# Side-chain swaps in an antibody against a Phytophthora protein

A tryptophan on a helix, accompanied by glutamates and polar loops, marks this site on the DNA primase/nucleoside triphosphatase C-terminal domain-containing protein of Phytophthora parasitica. All structures and binding effects here are computed, not measured.

Target sequence: MTTASNEGIVNYVNELKESGLNGIVHTESQGQYRVERDIMYQHYQRWCETAGEVPDKRSKFCEKLSKLDKRITFKRYKESGATPYGFFFPIDFNQV

Starting antibody Fv: VH: DVQLQESGPSLVKPSQTLSLTCSVTGDSITKRVWSWIRKFPGNRLEYMGFVGMSGFTLYNPSLKSRISITRDTSKNQYYLDLNSVTTEDTATYYCANIKGEYWGQGTLVTVSA VL: DIVLTQSPATLSVTPGNSVSLSCRASQSVGISLHWYQQKSHESPRLLIKYANQLESGIPSRFSGSGSGTDFTLSINSVETEDFGMYFCQQDSFWPITFGGGTKLEIK

A model of the two together, with the target as the first chain:
């Protein structure tokens, strides 16, 4: 059994830079793509299973992801009377 | 310069597995996300799925029980397996990177008894 | 799945004239709409990414516009090498989908 490592989430971010958000439910909001926190975390968990990585806990994942690429921001947003958390990406995140 | 070349049989019988190889030169396959796309008679294109840099795969739901995309990083190749084919799987099959920058020439696969 | 409807199915044009090709999405795809050209017996070629960004090496007579559900590919002063099929593609929603194509042919 492998332990969680910073390399796993770095590799996940590097893959997102190639694939973009293909296969991840997202919404366009004010010129960005928004991914709800738990949708993003669940995708990361599935990626980890395939990659043979042990996923970080959700709170650590959320902390690390936006620090690995400054174009990714993590914040609350308003939706239907609630204020969920989400990750925000430039629409062309996979073009850089 | 990155180049892709599809190879495999041009004729497959119904109920068999269609197996294709994409050979990639000019870059390591571990550095990009690689796709299979097919074009049916009548010019309809279908995105079949991809394999990512870590080996992560995502498949078109219309095919998920029949499709497998794998790779061999030591040969710099990735593969398509499509199980239980029917004549409706007759198409030209392309390998390409997910961004659409590089494409193979395509290979026609006919499914016929 | 997102349906991309291209119109017209066939467009006949005399070289030197300008044309516009339409792609309409069944729901908004933002600007995640890309255009490909495919000539007979060739592989698709990426022309325009993200609605209006010209791919490197593509002639400037090609341009794209639109967002949301309505997109246009424009070819200013069509040249003989431009005849062939044109497809739009969205990647805002999985699975990635393509339009049915517009055939550009000589009048």

H: marks the antibody's heavy chain and L: its light chain, each numbered sequentially. Residues without a prefix belong to the target. Each mutant is made from, and compared with, the template: the best design so far.

## L:Ser92→Ile

L:Ser92 in CDR-L3 hydrogen-bonds through its backbone to His26. What happens with isoleucine here?

Predicted binding is much weaker. The antibody cannot be placed reliably on the target, so its new contacts are unknown. A bulky, branched side chain may not fit this spot.

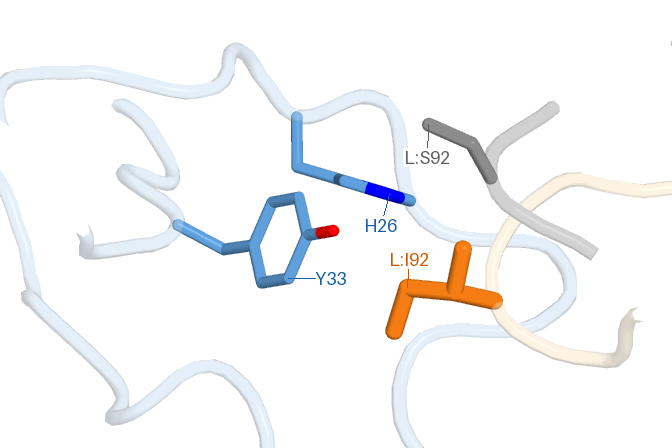
L:Ser92→Ile, with the old side chain gray, the new one orange, and target His26 and Tyr33 blue. In every panel, a dashed line is a polar contact in that particular model; only those that persist from model to model count as bonds in the text.

## H:Val33→Thr and L:Asp91→Asn

H:Val33 in CDR-H1 rests against Glu18 and Ser19, while L:Asp91 in CDR-L3 grazes Asn22. How do threonine and asparagine compare?

The modelled interaction gets stronger, and this mutant becomes the template. H:Thr33 hydrogen-bonds to Ser19 and, through its backbone, to Glu18, while L:Asn91 bonds to Asn22. Neutral polar groups seem to suit this patch, though neither swap is tested alone.

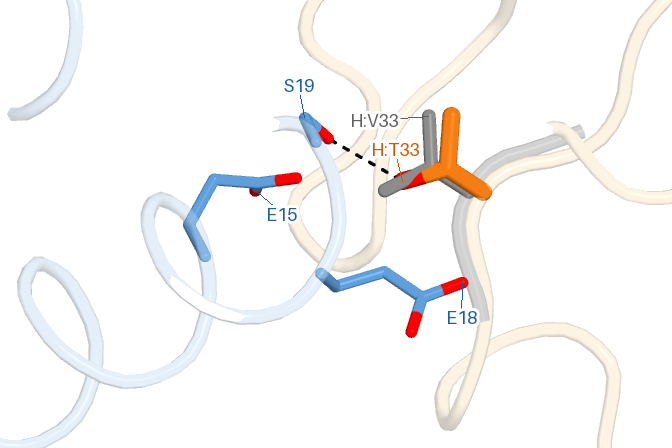
H:Val33→Thr with Glu15, Glu18 and Ser19.

## H:Ser54→Thr

H:Ser54 in CDR-H2 hydrogen-bonds to Glu15 and Trp47 and lies against Trp47 and Ala51. What does an extra methyl group do?

The swap is predicted to impair binding. Threonine keeps the same contacts, so these do not explain the decline. The loss of the bond between L:Asn91 and Asn22 may contribute.

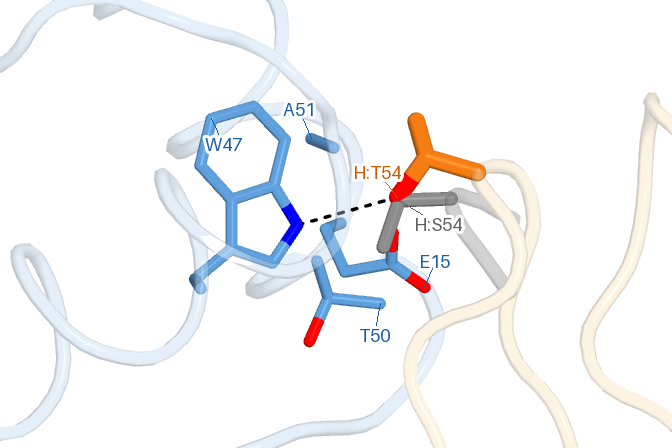
H:Ser54→Thr with Glu15, Trp47, Thr50 and Ala51.

## L:Ser28→Val

L:Ser28 in CDR-L1 only brushes Glu28. Does valine change anything?

The swap is predicted to be harmless, but brings no gain and is not kept. Valine also only brushes Glu28, suggesting a peripheral position.

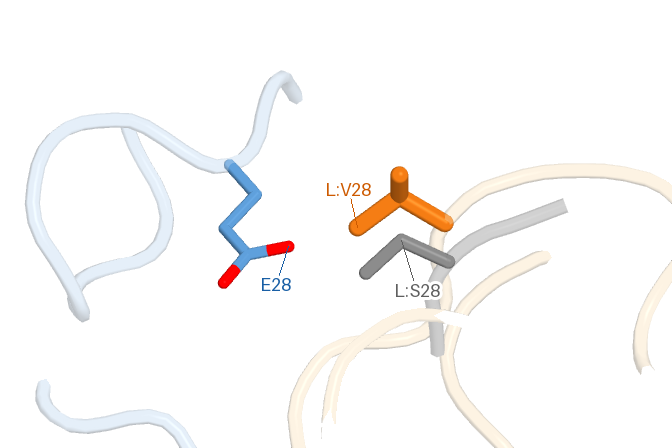
L:Ser28→Val with Glu28.

## H:Leu58→Thr

H:Leu58 in CDR-H2 sits against Asn22 and Gly23. What follows from a smaller, more polar residue?

Predicted binding is stronger, and the swap joins the template. Threonine scarcely reaches either residue, but H:Phe56 gains contact with His43 and Arg46, and L:Trp94 with Gly23. Some packing on Asn14 and Glu18 is lost. The shorter side chain may let its neighbours settle more favorably.

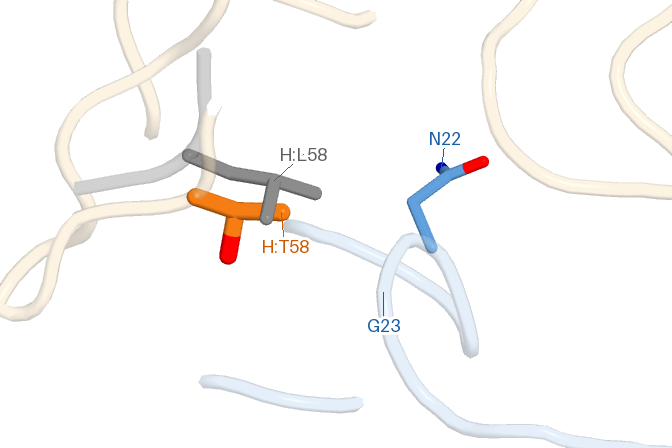
H:Leu58→Thr with Asn22 and Gly23.

## L:Gly30→Val and L:Phe93→Tyr

L:Gly30 in CDR-L1 hardly meets Glu28, and L:Phe93 in CDR-L3 leans on His26. What if both grow?

The pair is expected to enhance affinity and is carried forward. L:Val30 packs against Glu28 and Ile91, while L:Tyr93 keeps the His26 contact and hydrogen-bonds to the Glu28 backbone. The added packing, the new bond or both could be responsible.

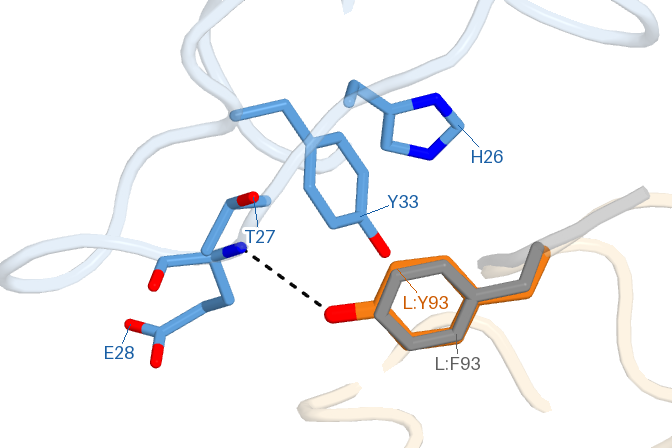
L:Phe93→Tyr with His26, Thr27, Glu28 and Tyr33.

## L:Val30→Phe and L:Ile96→Asp

L:Val30 contacts Glu28 and Ile91, and L:Ile96 in CDR-L3 contacts Asn22. How do a ring and a carboxylate fare in their places?

The modelled interaction gets far weaker. L:Phe30 additionally reaches Tyr33 and L:Asp96 hydrogen-bonds to Asn22, but the bonds from H:Thr33 to Ser19 and from L:Tyr93 to Glu28 disappear. Burying a negative charge against an acidic site may be costly, although the ring could share the blame.

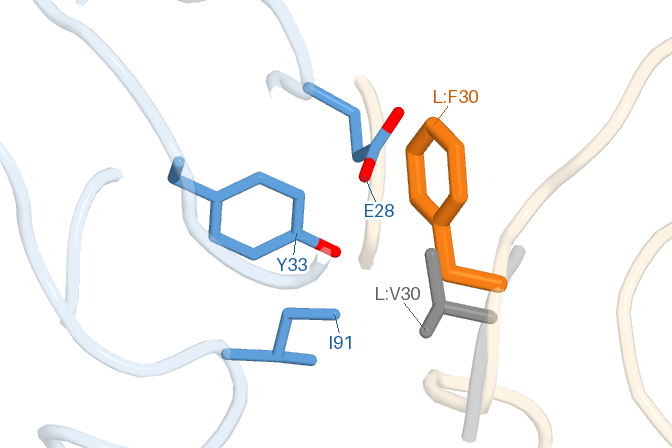
L:Val30→Phe with Glu28, Tyr33 and Ile91.

## L:Ile31→Phe

L:Ile31 in CDR-L1 touches the target's Ile91. What does phenylalanine do here?

Predicted binding is essentially unchanged, and the template stays. The ring reaches Asp92 as well as Ile91, but a nonpolar surface probably gains little from meeting an acidic residue.

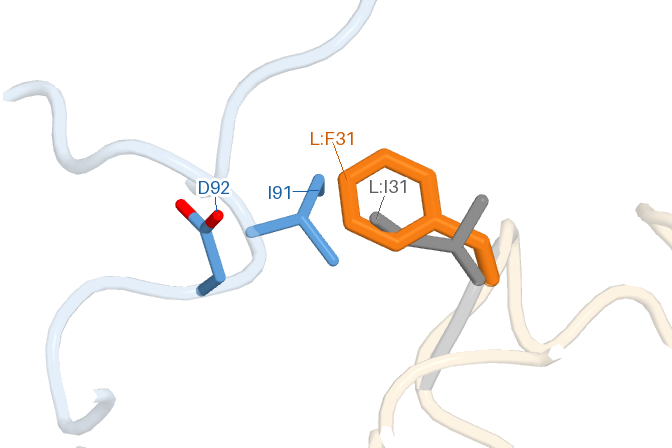
L:Ile31→Phe with Ile91 and Asp92.

## H:Ser54→Leu

H:Ser54 still hydrogen-bonds to Glu15 and Trp47. How does a hydrophobic side chain compare beside the tryptophan?

This swap is expected to reduce affinity. Leucine lies against Asn11, Trp47 and Ala51 but makes none of serine's hydrogen bonds. Extra packing, here and elsewhere, apparently fails to repay that loss.

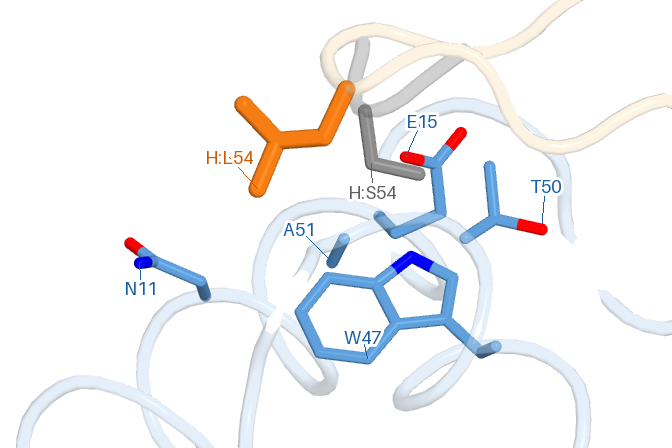
H:Ser54→Leu with Asn11, Glu15, Trp47 and Ala51.

## H:Arg32→Gln and H:Thr33→Lys

In CDR-H1, H:Arg32 skims Glu18 and H:Thr33 hydrogen-bonds to Ser19. What if the positive charge moves along by one position?

The pair is predicted to be very harmful, and no dependable binding arrangement emerges. Lysine may be too long for the space threonine occupies, but its effect cannot be separated from the loss of arginine.

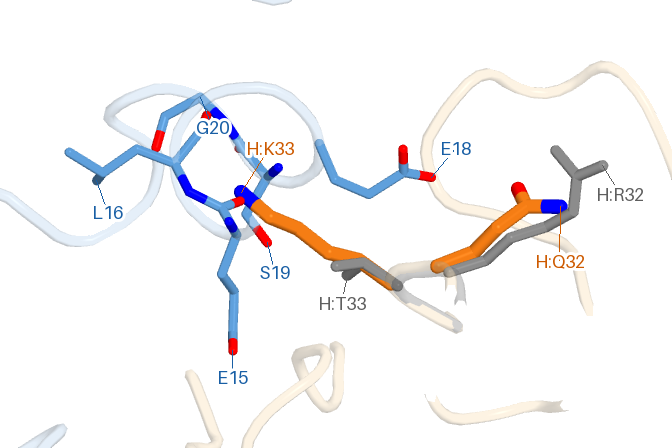
H:Arg32→Gln and H:Thr33→Lys, laid onto the template's pose, with Glu15, Glu18 and Ser19.

## H:Lys99→Tyr

H:Lys99 in CDR-H3 forms a salt bridge with Glu18, hydrogen-bonds to the Asn94 backbone and touches Val96. What happens with tyrosine?

Predicted binding is far weaker. The antibody docks differently, with H:Tyr99 against Gln42 and Arg46. The charge pair with Glu18 probably helps hold the original orientation.

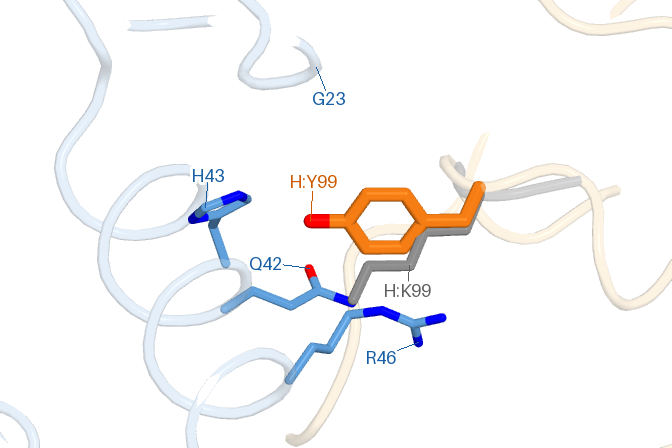
H:Lys99→Tyr, with the template laid onto the new pose, beside Gln42, His43 and Arg46.

## L:Ser92→Val and L:Tyr93→Phe

L:Ser92 now hydrogen-bonds to Tyr33 as well as His26, while L:Tyr93 touches His26 and bonds to the Glu28 backbone. What comes of removing both hydroxyls?

Together the swaps are predicted to impair binding. The His26 contacts survive and valine rests on Tyr33, but the hydrogen bonds to Tyr33 and Glu28 are gone. Either loss, or valine's branching, could matter.

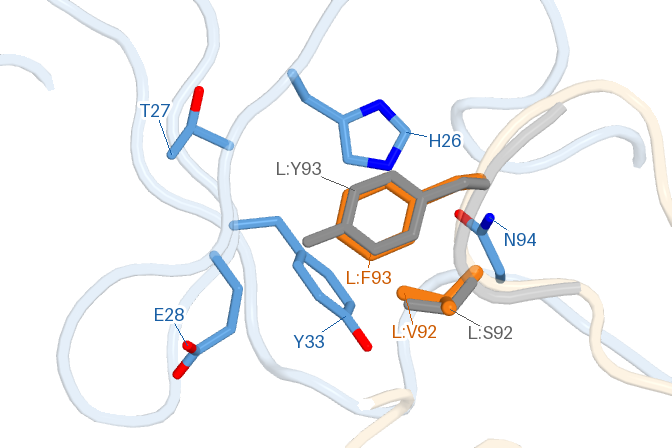
L:Ser92→Val and L:Tyr93→Phe with His26, Glu28 and Tyr33.

## H:Lys99→Arg and L:Val30→Tyr

H:Lys99 pairs with Glu18, and L:Val30 lies against Glu28 and Ile91. How do arginine and tyrosine perform?

The modelled interaction holds about level, so the template is retained. Arginine preserves the salt bridge and L:Tyr30 adds contact with Tyr33, perhaps offsetting lost hydrogen bonds to Asn94, Tyr33 and Glu28. Tolerance of this ring suggests that L:Asp96 is the larger problem in the earlier mutant carrying L:Phe30.

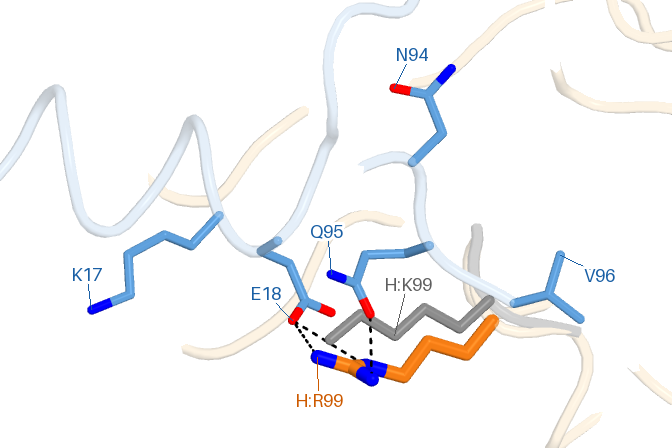
H:Lys99→Arg with Glu18, Asn94, Gln95 and Val96.

## H:Lys99→Arg

H:Lys99 links Glu18, Asn94 and Val96. What does arginine do on its own?

Expected affinity stays about the same, and lysine remains. Arginine keeps those partners and adds a hydrogen bond to the Lys17 backbone. A positive charge within reach of Glu18 seems to matter more than which residue supplies it.

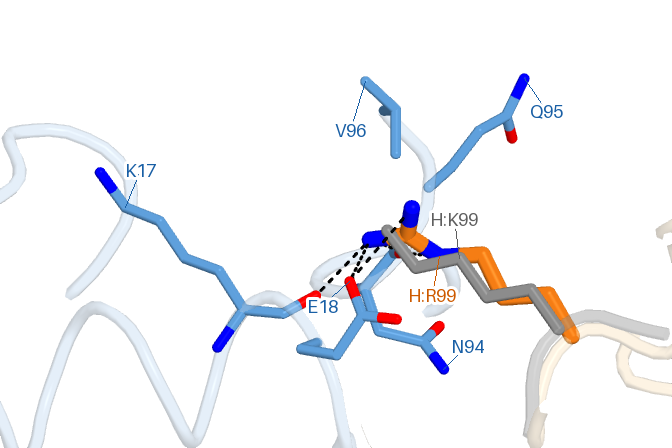
H:Lys99→Arg with Lys17, Glu18, Asn94 and Val96.

## L:Val30→Ile and L:Tyr93→Phe

L:Val30 meets Glu28 and Ile91, while L:Tyr93 meets His26 and bonds to the Glu28 backbone. What results from a more hydrophobic pair?

The swaps are predicted to be harmless but no better, and are not adopted. Both new residues reach Tyr33, and L:Phe93 adds Thr27 while losing the Glu28 bond. That bond appears replaceable, which points toward L:Val92 as the likelier liability in the other mutant with L:Tyr93→Phe.

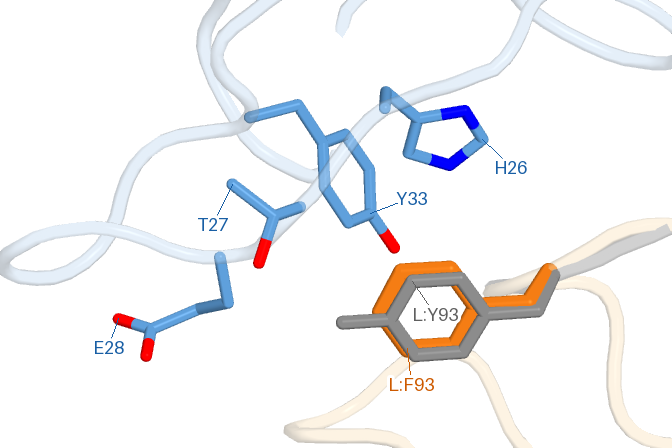
L:Tyr93→Phe with His26, Thr27, Glu28 and Tyr33.

## The resulting design and what the target wants

The best design combines H:Val33→Thr, H:Leu58→Thr, L:Gly30→Val, L:Asp91→Asn and L:Phe93→Tyr. Its predicted binding is far stronger than that of the starting antibody, and its interface is modelled with confidence.

Final sequence: VH: DVQLQESGPSLVKPSQTLSLTCSVTGDSITKRTWSWIRKFPGNRLEYMGFVGMSGFTTYNPSLKSRISITRDTSKNQYYLDLNSVTTEDTATYYCANIKGEYWGQGTLVTVSA VL: DIVLTQSPATLSVTPGNSVSLSCRASQSVVISLHWYQQKSHESPRLLIKYANQLESGIPSRFSGSGSGTDFTLSINSVETEDFGMYFCQQNSYWPITFGGGTKLEIK

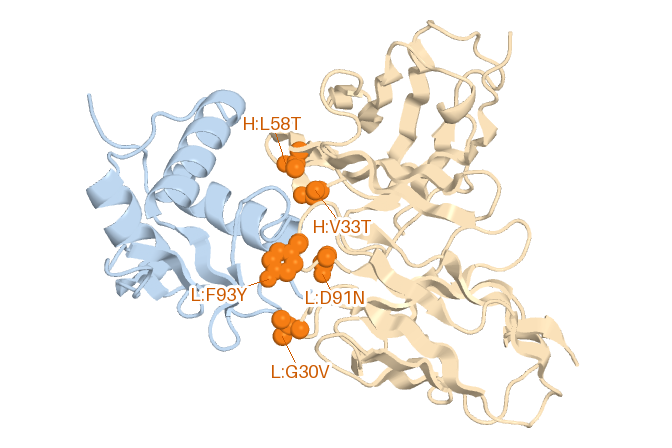
The final complex, with the target pale blue, the antibody pale orange and the side chains that differ from the start as orange spheres.

On the heavy chain, the predictions favor lysine or arginine at H:99 for Glu18, and serine at H:54 for Glu15 and Trp47, with H:Phe56 covering the tryptophan's helix. They prefer threonine to leucine at H:58. They also favor the neutral polar pair H:Thr33 and L:Asn91 near Ser19 and Asn22.

On the light chain, they favor serine at L:92 for His26 and Tyr33, and an aromatic ring at L:93 together with a side chain at L:30 that reaches Ile91. The swaps tried at L:28 and L:31 make little difference.

The predictions argue against enlarging H:Ser54 or L:Ser92, or replacing the charge at H:99 with a ring. Lysine at H:33 and aspartate at L:96 also look unfavorable, though each appears only alongside another swap.